Engineer: Which surface of the target does this binder cover? The target is a phosphohistidine phosphatase from Candidatus Paracaedibacteraceae, and the chain used may be only one domain of it. The binder is a 66-residue minibinder. The two sequences are:
Target: MKKLYIMRHASAVANASNRVSDKERPLNFEGRQQLANLLVSALGLFDEVTHVLCSTATRTKLTSAGLREILPIQTNYQFLDNLYHASAYSILEEVKLLPNEARDVLVIAHNPGVSQFANLANPEMTLAMGTAQIAIYDIHSSDWQALEFSDCQFRKVM
Starting binder: MKENMTDEEFQRLALRMAKLLGLDFKDKEEFKKAYEEAKKKGVKVYSKNDLKKFLEELKEFKKKKK

Here is the predicted structure of the unmutated complex.
């Protein structure tokens, strides 16, 4: 059974300024602390991950880098403009482009899209994802290209 | 993941955690010194709980050095 992990980036410096655009906002101390805690709590979780799909925002790239030591060394990382402030539908479309040899996949993106994804995949629930939270789905499709929201069985958020 | 990690795997993970929390080591030798001192204090180096304990020892190492 393949797994899909959809993660909201770690906490970032608030509000863009004249010196820092929204896309360039870095992680704040809370975000770095969130990642340090995840290195303990998510240890072993990503052992079958083959691909990371990550938004091109600084805060998502730094989230990905912070988790590198608990991801397999052969992991393929893709940094995708289409994941920057992506809707749930855009997230699904990027996942559908994965090659069939991809096993478990980690997506690092933004609200509200990551929360929408959970709610579309499981319409009986309402989820509002916090920073650095990871929604975990069991994937019931044999092909990534054929994936629909109904094929993503929500297991838990952590 | 394995219940036990190698010493090298533990050191890599612990160093990443330290950098995230602002416990900057100037080189591998300073980090290794802090690592060996933590081991002398009985911090085991093979489990998730060992990582939390090790981080506390790293904080104490940096505090005493300043």
């Amino acid at each position: 059974m393949k797994k899909l992990y959809i993660m909201r980036h770690a906490s970032a410096v608030a509000n863009a300024s004249n010196r820092v655009s929204d896309k360039e906002r870095p992680l704040n101390f809370e975000g770095r602390q969130q990642l340090a805690n995840l290195l303990v709590s998510a240890l072993g979780l990503f052992d079958e991950v083959t691909h990371v799909l990550c938004s091109t925002a600084t805060r998502t790239k730094l989230t990905s880098a912070g988790l590198r030591e608990i991801l397999p060394i052969q992991t393929n990382y893709q940094f995708l403009d289409n994941l920057y402030h992506a809707s749930a539908y855009s997230i699904l479309e990027e996942v559908k482009l994965l090659p069939n040899e991809a096993r478990d996949v980690l997506v690092i993106a933004h609200n509200p899209g990551v929360s929408q994804f959970a709610n579309l995949a499981n319409p009986e629930m309402t989820l509002a994802m916090g920073t650095a939270q990871i929604a975990i789905y069991d994937i019931h499709s044999s092909d990534w290209q054929a994936l629909e929201f109904s094929d993503c069985q929500f297991r838990k958020v952590m | 993941m394995k219940e036990n990690m190698t010493d090298e795997e533990f050191q890599r993970l612990a160093l990443r955690m330290a950098k995230l929390l602002g416990l900057d080591f100037k080189d591998k030798e300073e980090f290794k010194k802090a690592y060996e001192e933590a081991k002398k204090k009985g911090v085991k180096v093979y489990s998730k709980n060992d990582l939390k304990k090790f981080l506390e020892e790293l904080k104490e190492f940096k505090k005493k050095k300043k």

Analyst: It covers a mostly greasy helical face of the target, lined by L35, A36, L39 and V40, with R32 and Q33 alongside. L43, in a loop, extends the greasy patch, and E69, in another loop, adds a negative charge at the edge. The binder's first helix supplies R12, L13, R16, M17, L20 and L21, its third helix supplies K48 and K52, and M1 touches L43 from the N-terminal loop. Everything said here about structures and effects is a model's computed prediction: plausible, but not tested by experiment.

Engineer: Start with L13F. L13 is on the binder's first helix, so what does a phenylalanine do there?

Analyst: L13F is predicted to impair binding, so the template stays as it is. L13 packs against the target's L43 and E69, while the model can't place F13 reliably. A likely reason is size: the bulkier aromatic ring may not fit where leucine does.

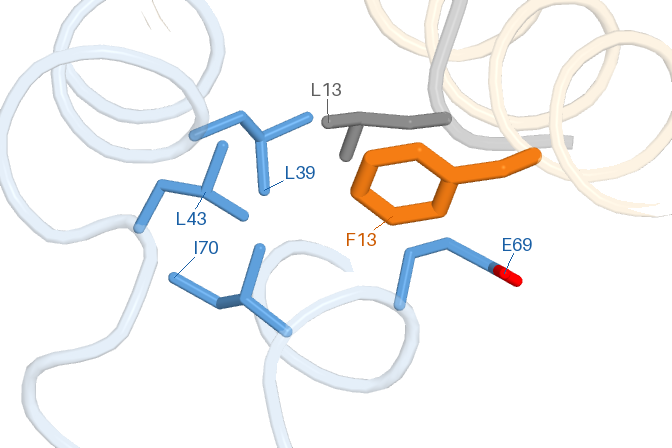
L13F, with the old side chain in gray, the new one in orange and the target's L39, L43, E69 and I70 in blue. Here and below, any dashes link polar atoms that lie close in one sampled model; only those that persist from model to model count as bonds in the text.

Engineer: The next variant is R16W+L21E+K48R, with two mutations on the first helix and one on the third. How does it fare?

Analyst: It ranks worse than the template, which is kept. R16 packs on the target's L39 and E69 but lies close to R68, a like charge. L21 rests on Q33 and A36, and K48 on V40 and L43. None of the three replacements has a dependable predicted position. The acidic E21 may suit the neighborhood of A36 poorly, but the variant can't show which mutation does the damage.

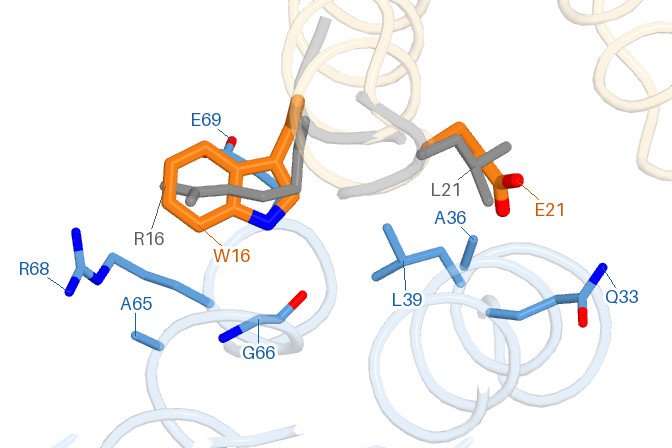
R16W and L21E laid onto the earlier design's pose, with the target's Q33, A36, L39, R68 and E69 among the residues drawn.

Engineer: What about L13K+R16K+M17Y, all on the first helix?

Analyst: The predicted effect is negative, and the template doesn't change. Beyond the contacts of L13 and R16 already described, M17 packs on the target's L39 and V40. The new side chains can't be located with confidence. K13 puts a charge where a greasy leucine met L43, which may be part of the problem, though the three mutations aren't separated.

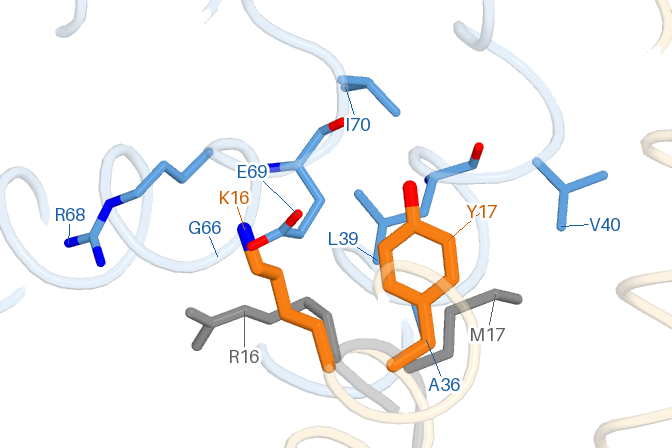
M17Y and R16K laid onto the earlier design's pose, with the target's L39, V40, R68 and E69 among the residues drawn.

Engineer: F61Y is far along the third helix. Does adding a hydroxyl group there matter?

Analyst: It is predicted to be harmless, ranking level with the template, and it isn't carried forward. Neither F61 nor Y61 has a lasting contact with the target, which fits the lack of any effect.

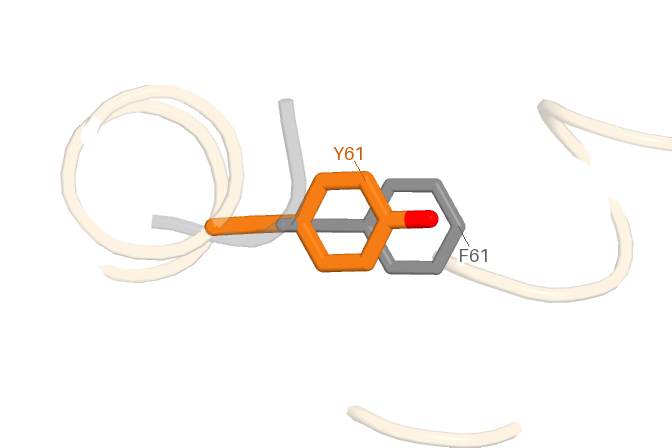
F61Y, with no target residue close enough to be drawn.

Engineer: And L21I, back on the first helix?

Analyst: The prediction shows no real change, so the template keeps L21. The leucine packs on the target's Q33 and A36, and I21 makes only light contact with those two and F29. The two side chains are equally greasy and similar in size, which may be why the swap is tolerated.

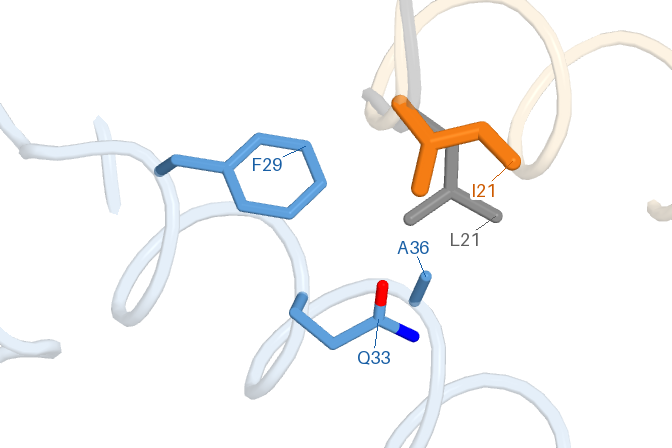
L21I, with the target's F29, Q33 and A36 drawn.

Engineer: L20V is a similar kind of change one position earlier. What happens?

Analyst: This one is predicted to be harmful, and L20 stays. Its side chain packs on the target's L35 and A36, while its backbone hydrogen-bonds to R32. The model gives V20 no trustworthy placement. Valine is the smaller residue, so it may fill this greasy spot less well.

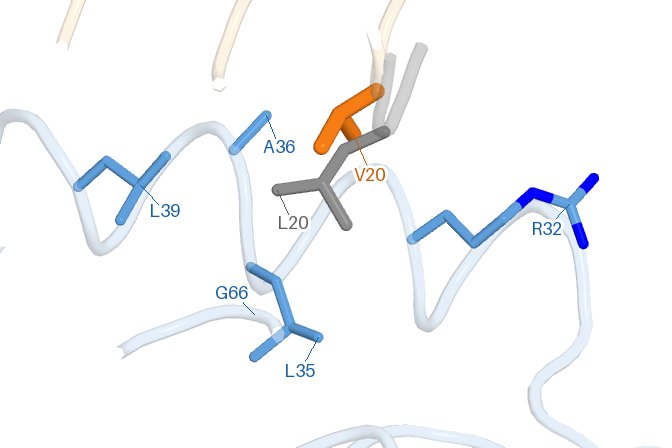
L20V, with the target's R32, L35, A36, L39 and G66 drawn.

Engineer: M1R changes the first residue of the N-terminal loop. Does the binder need that methionine?

Analyst: Apparently not: M1R ranks about the same as the template, which is retained. M1 packs on the target's L43, and R1 has no stable contact in its place. The lost contact probably contributes little.

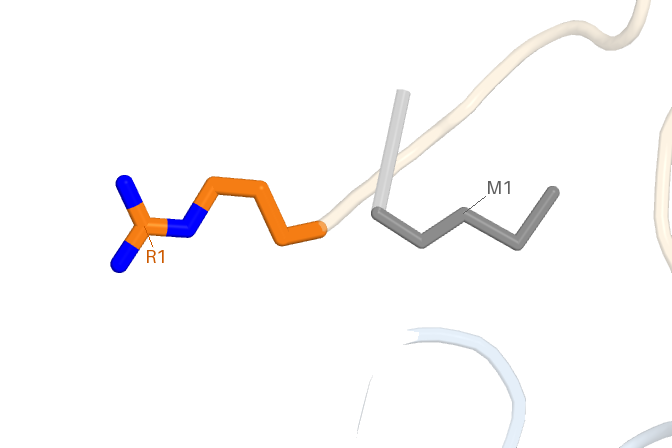
M1R, with the old binder laid onto the new pose and no target residue close enough to be drawn.

Engineer: Next is R16I+L20A+K48E, which touches both helices at the interface. Where does it land?

Analyst: It ranks worse, and the template is unchanged. The mutations replace R16 beside the target's L39 and E69, L20 against L35 and A36, and K48 by V40 and L43. No replacement settles into a reliable pose. A20 is much smaller than leucine, which may leave the greasy contact underfilled, but I16 and E48 could be just as responsible.

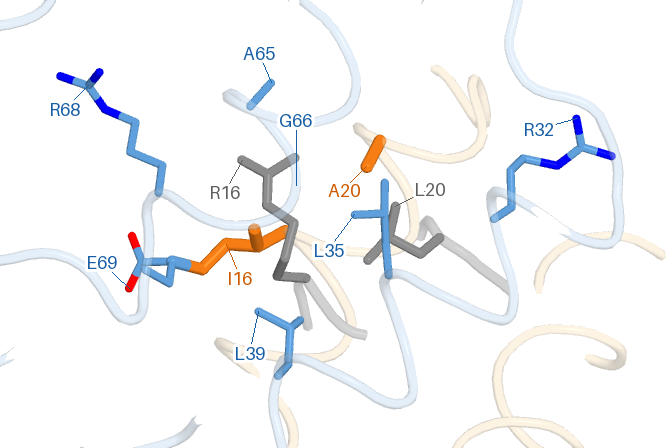
R16I and L20A, with the target's R32, L35, L39, R68 and E69 among the residues drawn.

Engineer: K2R keeps the positive charge in the N-terminal loop. Is there anything to gain?

Analyst: Yes, K2R is predicted to improve binding, and it is carried forward into the template. K2 has no steady contact with the target, whereas R2 lightly touches L43, G44 and D47. On the third helix, the binder's L51 also comes to pack on V40. Arginine's larger side chain may help it reach this loop; charge alone wouldn't separate it from lysine.

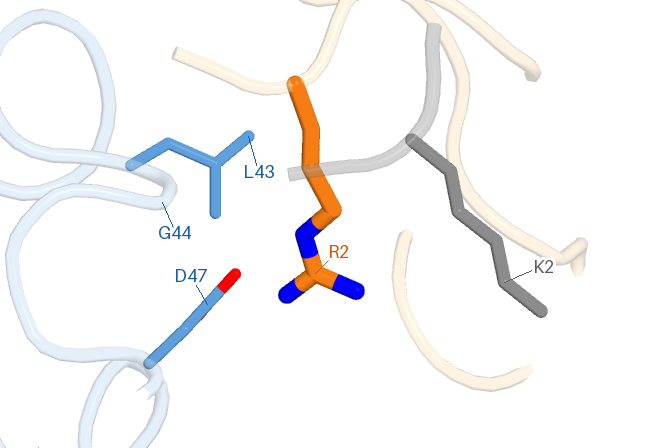
K2R, with the old binder laid onto the new pose and the target's L43, G44 and D47 drawn.

Engineer: With R2 in the template, what does L20G do?

Analyst: L20G is predicted to impair binding severely, so L20 remains. In this template the leucine packs on the target's R32, L35 and A36, and its backbone bonds to R32. G20 can't be positioned with confidence. Glycine has no side chain to fill the greasy contact, which probably explains much of the loss.

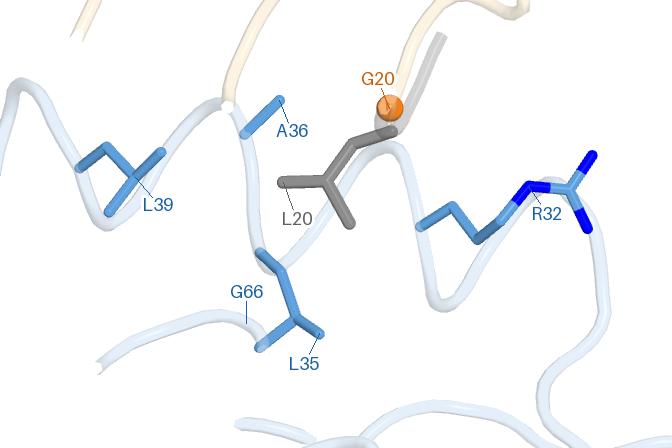
L20G laid onto the earlier design's pose, with the target's R32, L35, A36, L39 and G66 drawn.

Engineer: R2K+M5Q+L13P returns position 2 to lysine and changes two more residues. What is the prediction?

Analyst: The predicted effect is strongly negative, and the template is kept. R2 and M5 both touch the target's L43 lightly, R2 also reaches G44 and D47, and L13 packs on L43 and E69. All three contacts become uncertain. Proline tends to disrupt a helix, so P13 is a plausible culprit, but the other two mutations can't be cleared.

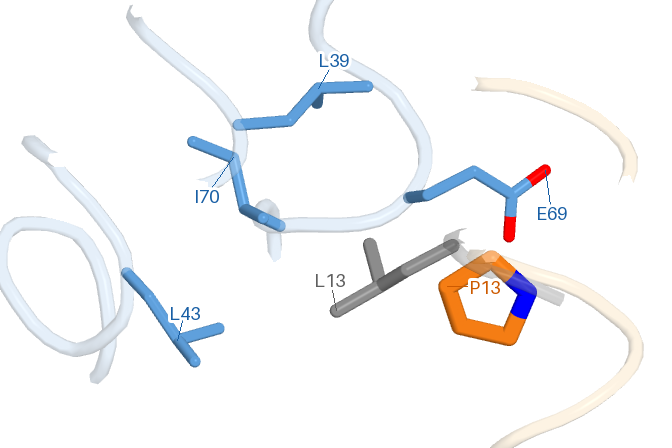
L13P laid onto the earlier design's pose, with the target's L39, L43, E69 and I70 drawn.

Engineer: R16A is a single mutation that removes a long charged side chain. Is that a loss?

Analyst: No, R16A ranks better and joins the template. In the current template R16 packs on the target's L39 and E69 and forms a salt bridge with E69. A16 keeps only the packing on E69, and L20 gives up its contact with R32. These contacts don't account for the gain; at most, they hint that a small residue suits this spot.

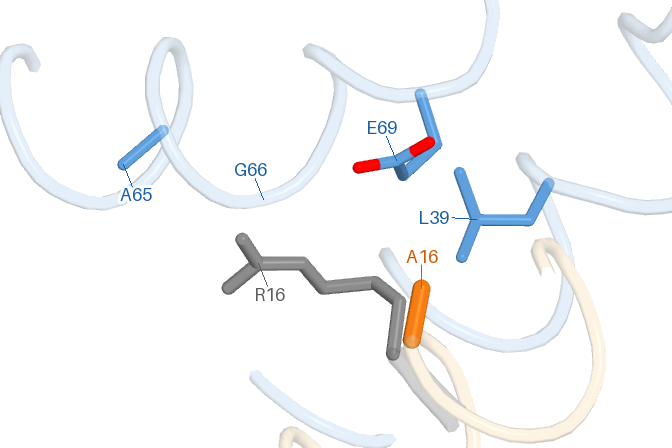
R16A, with the target's L39, A65, G66 and E69 drawn.

Engineer: Now L13F+M17A+L20A, three changes along the first helix. How does that rank?

Analyst: It ranks far worse, so the template is unchanged. L13 packs on the target's L43 and E69, M17 on L39 and V40, and L20 on L35, A36 and L39. The model is unsure where any of the replacements sit. Shrinking two greasy side chains at once probably costs contact, although the separate contributions stay unknown.

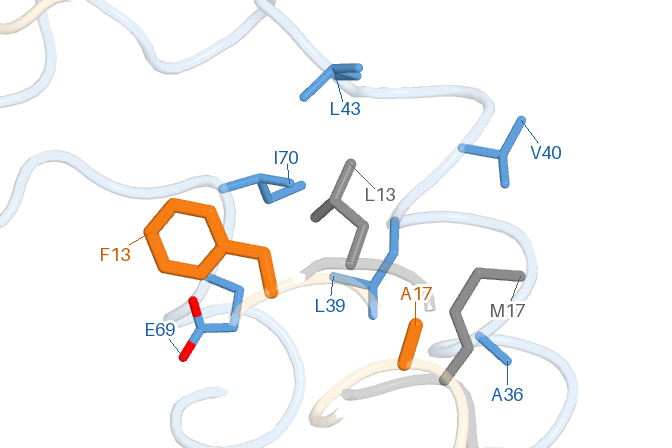
L13F and M17A laid onto the earlier design's pose, with the target's A36, L39, V40, L43 and E69 among the residues drawn.

Engineer: D7K+K32L+K48R+K53A spreads four mutations over all three helices. What comes of it?

Analyst: Together they are predicted to be helpful, and all four enter the template. Positions 7, 32 and 53 have no steady contact with the target before or after. K48 packs on V40 and L43, while the side chain of R48 hydrogen-bonds to the backbone of both. Elsewhere, R2 forms a salt bridge with D47 and packs on L43, L55 packs on A36, and L13 loses L43. The new hydrogen bonds may help, but the gain belongs to the group.

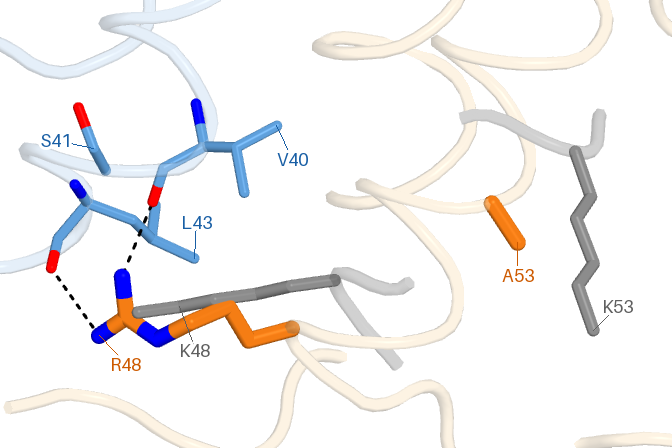
K48R and K53A, with the target's V40, S41 and L43 drawn.

Engineer: F61Y+K64E+K66Q changes the tail end of the binder. Does it register?

Analyst: It does: the variant ranks better, and its three mutations are carried forward. None of these positions has a steady contact with the target, before or after, so the contacts leave the gain unexplained. F61Y is neutral by itself in the starting design, but that doesn't settle which change matters here.

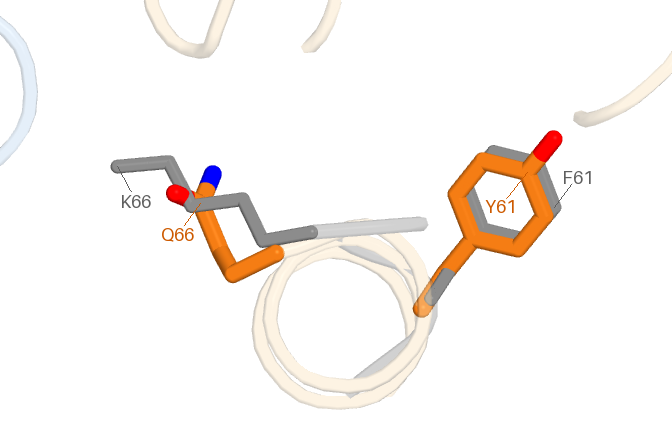
K66Q and F61Y, with no target residue close enough to be drawn.

Engineer: What about R2K+R48K+L51F, which reverts two arginines and enlarges a leucine?

Analyst: This variant is predicted to be very harmful, and the template stands. K2 loses the salt bridge with the target's D47. K48 still packs on V40 but lacks arginine's hydrogen bonds, and F51 packs on V40 just as L51 does. L55 lets go of A36 and N37, and K59 loses its hydrogen bond to N37. New contacts from R12, L13 and M17 don't make up for this. Losing polar contacts may matter, but the blame can't be divided.

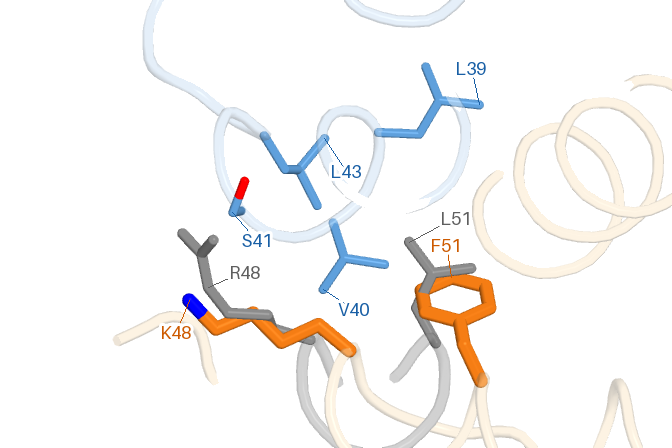
R48K and L51F, with the target's L39, V40, S41 and L43 drawn.

Engineer: R48D tests position 48 alone, swapping positive for negative. What is the effect?

Analyst: R48D is predicted to impair binding greatly, so R48 stays. D48 still packs on the target's V40, but the hydrogen bonds to the backbone of V40 and L43 are gone. L55 again loses A36 and N37, and K59 loses N37, while L13 gains L43 and M17 gains V40. Aspartate is shorter and oppositely charged, so it probably can't stand in for arginine.

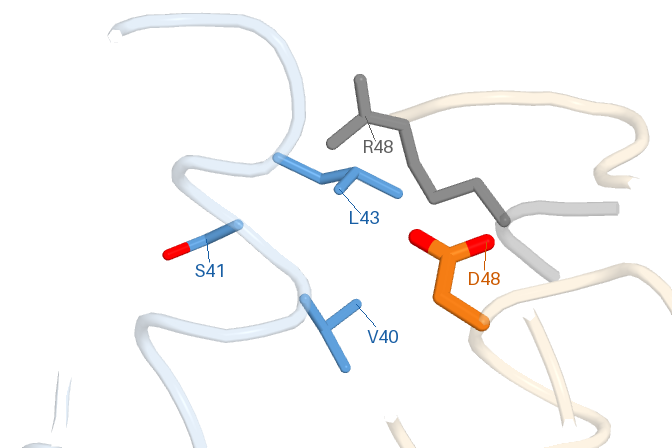
R48D, with the target's V40, S41 and L43 drawn.

Engineer: Which design is the overall best, then?

Analyst: The best is the template that includes F61Y+K64E+K66Q. It also carries K2R, D7K, R16A, K32L, K48R and K53A, and it ranks far better than the starting design.
Best design: MRENMTKEEFQRLALAMAKLLGLDFKDKEEFLKAYEEAKKKGVKVYSRNDLKAFLEELKEYKKEKQ

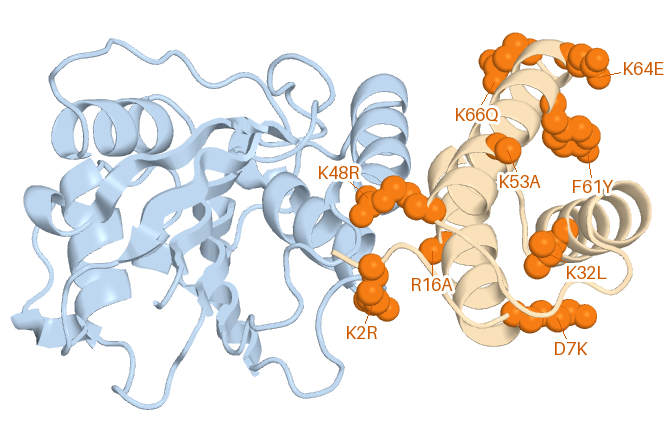
The whole final complex, with the target in pale blue, the binder in pale orange and the side chains that differ from the start shown as orange spheres.

Engineer: So what does this target want from a binder?

Analyst: The predictions favor a greasy core with well-placed positive and polar contacts around it. The clearest requirement is leucine at position 20, against the target's L35 and A36: valine alone is worse, and glycine far worse. Leucine is also favored at 13, where phenylalanine alone is harmful. Position 21 accepts leucine or isoleucine; glutamate appears only in a losing group. Methionine at 17 packs on L39, but its replacements were never tried alone.

At position 16, alanine is favored over arginine, although the contacts don't say why. Tryptophan, lysine and isoleucine there appear only in losing groups.

Around the edge, arginine at 2 is favored over lysine and ends up in a salt bridge with D47. Arginine at 48 bonds to the backbone of V40 and L43. Its advantage over lysine is never isolated, but aspartate is clearly disfavored. R12 pairs with E69, L51 and K52 pack on V40, L55 meets A36 and N37, and K59 reaches Q33 and N37. Those roles look worth keeping, though only L51 was ever varied, and only within a group.

The main things to avoid are shrinking L20, forcing an aromatic ring in at 13 and putting an acid at 48. Changes away from the interface can still matter, as the gain from the tail mutations suggests, but the contacts offer no rule for choosing them.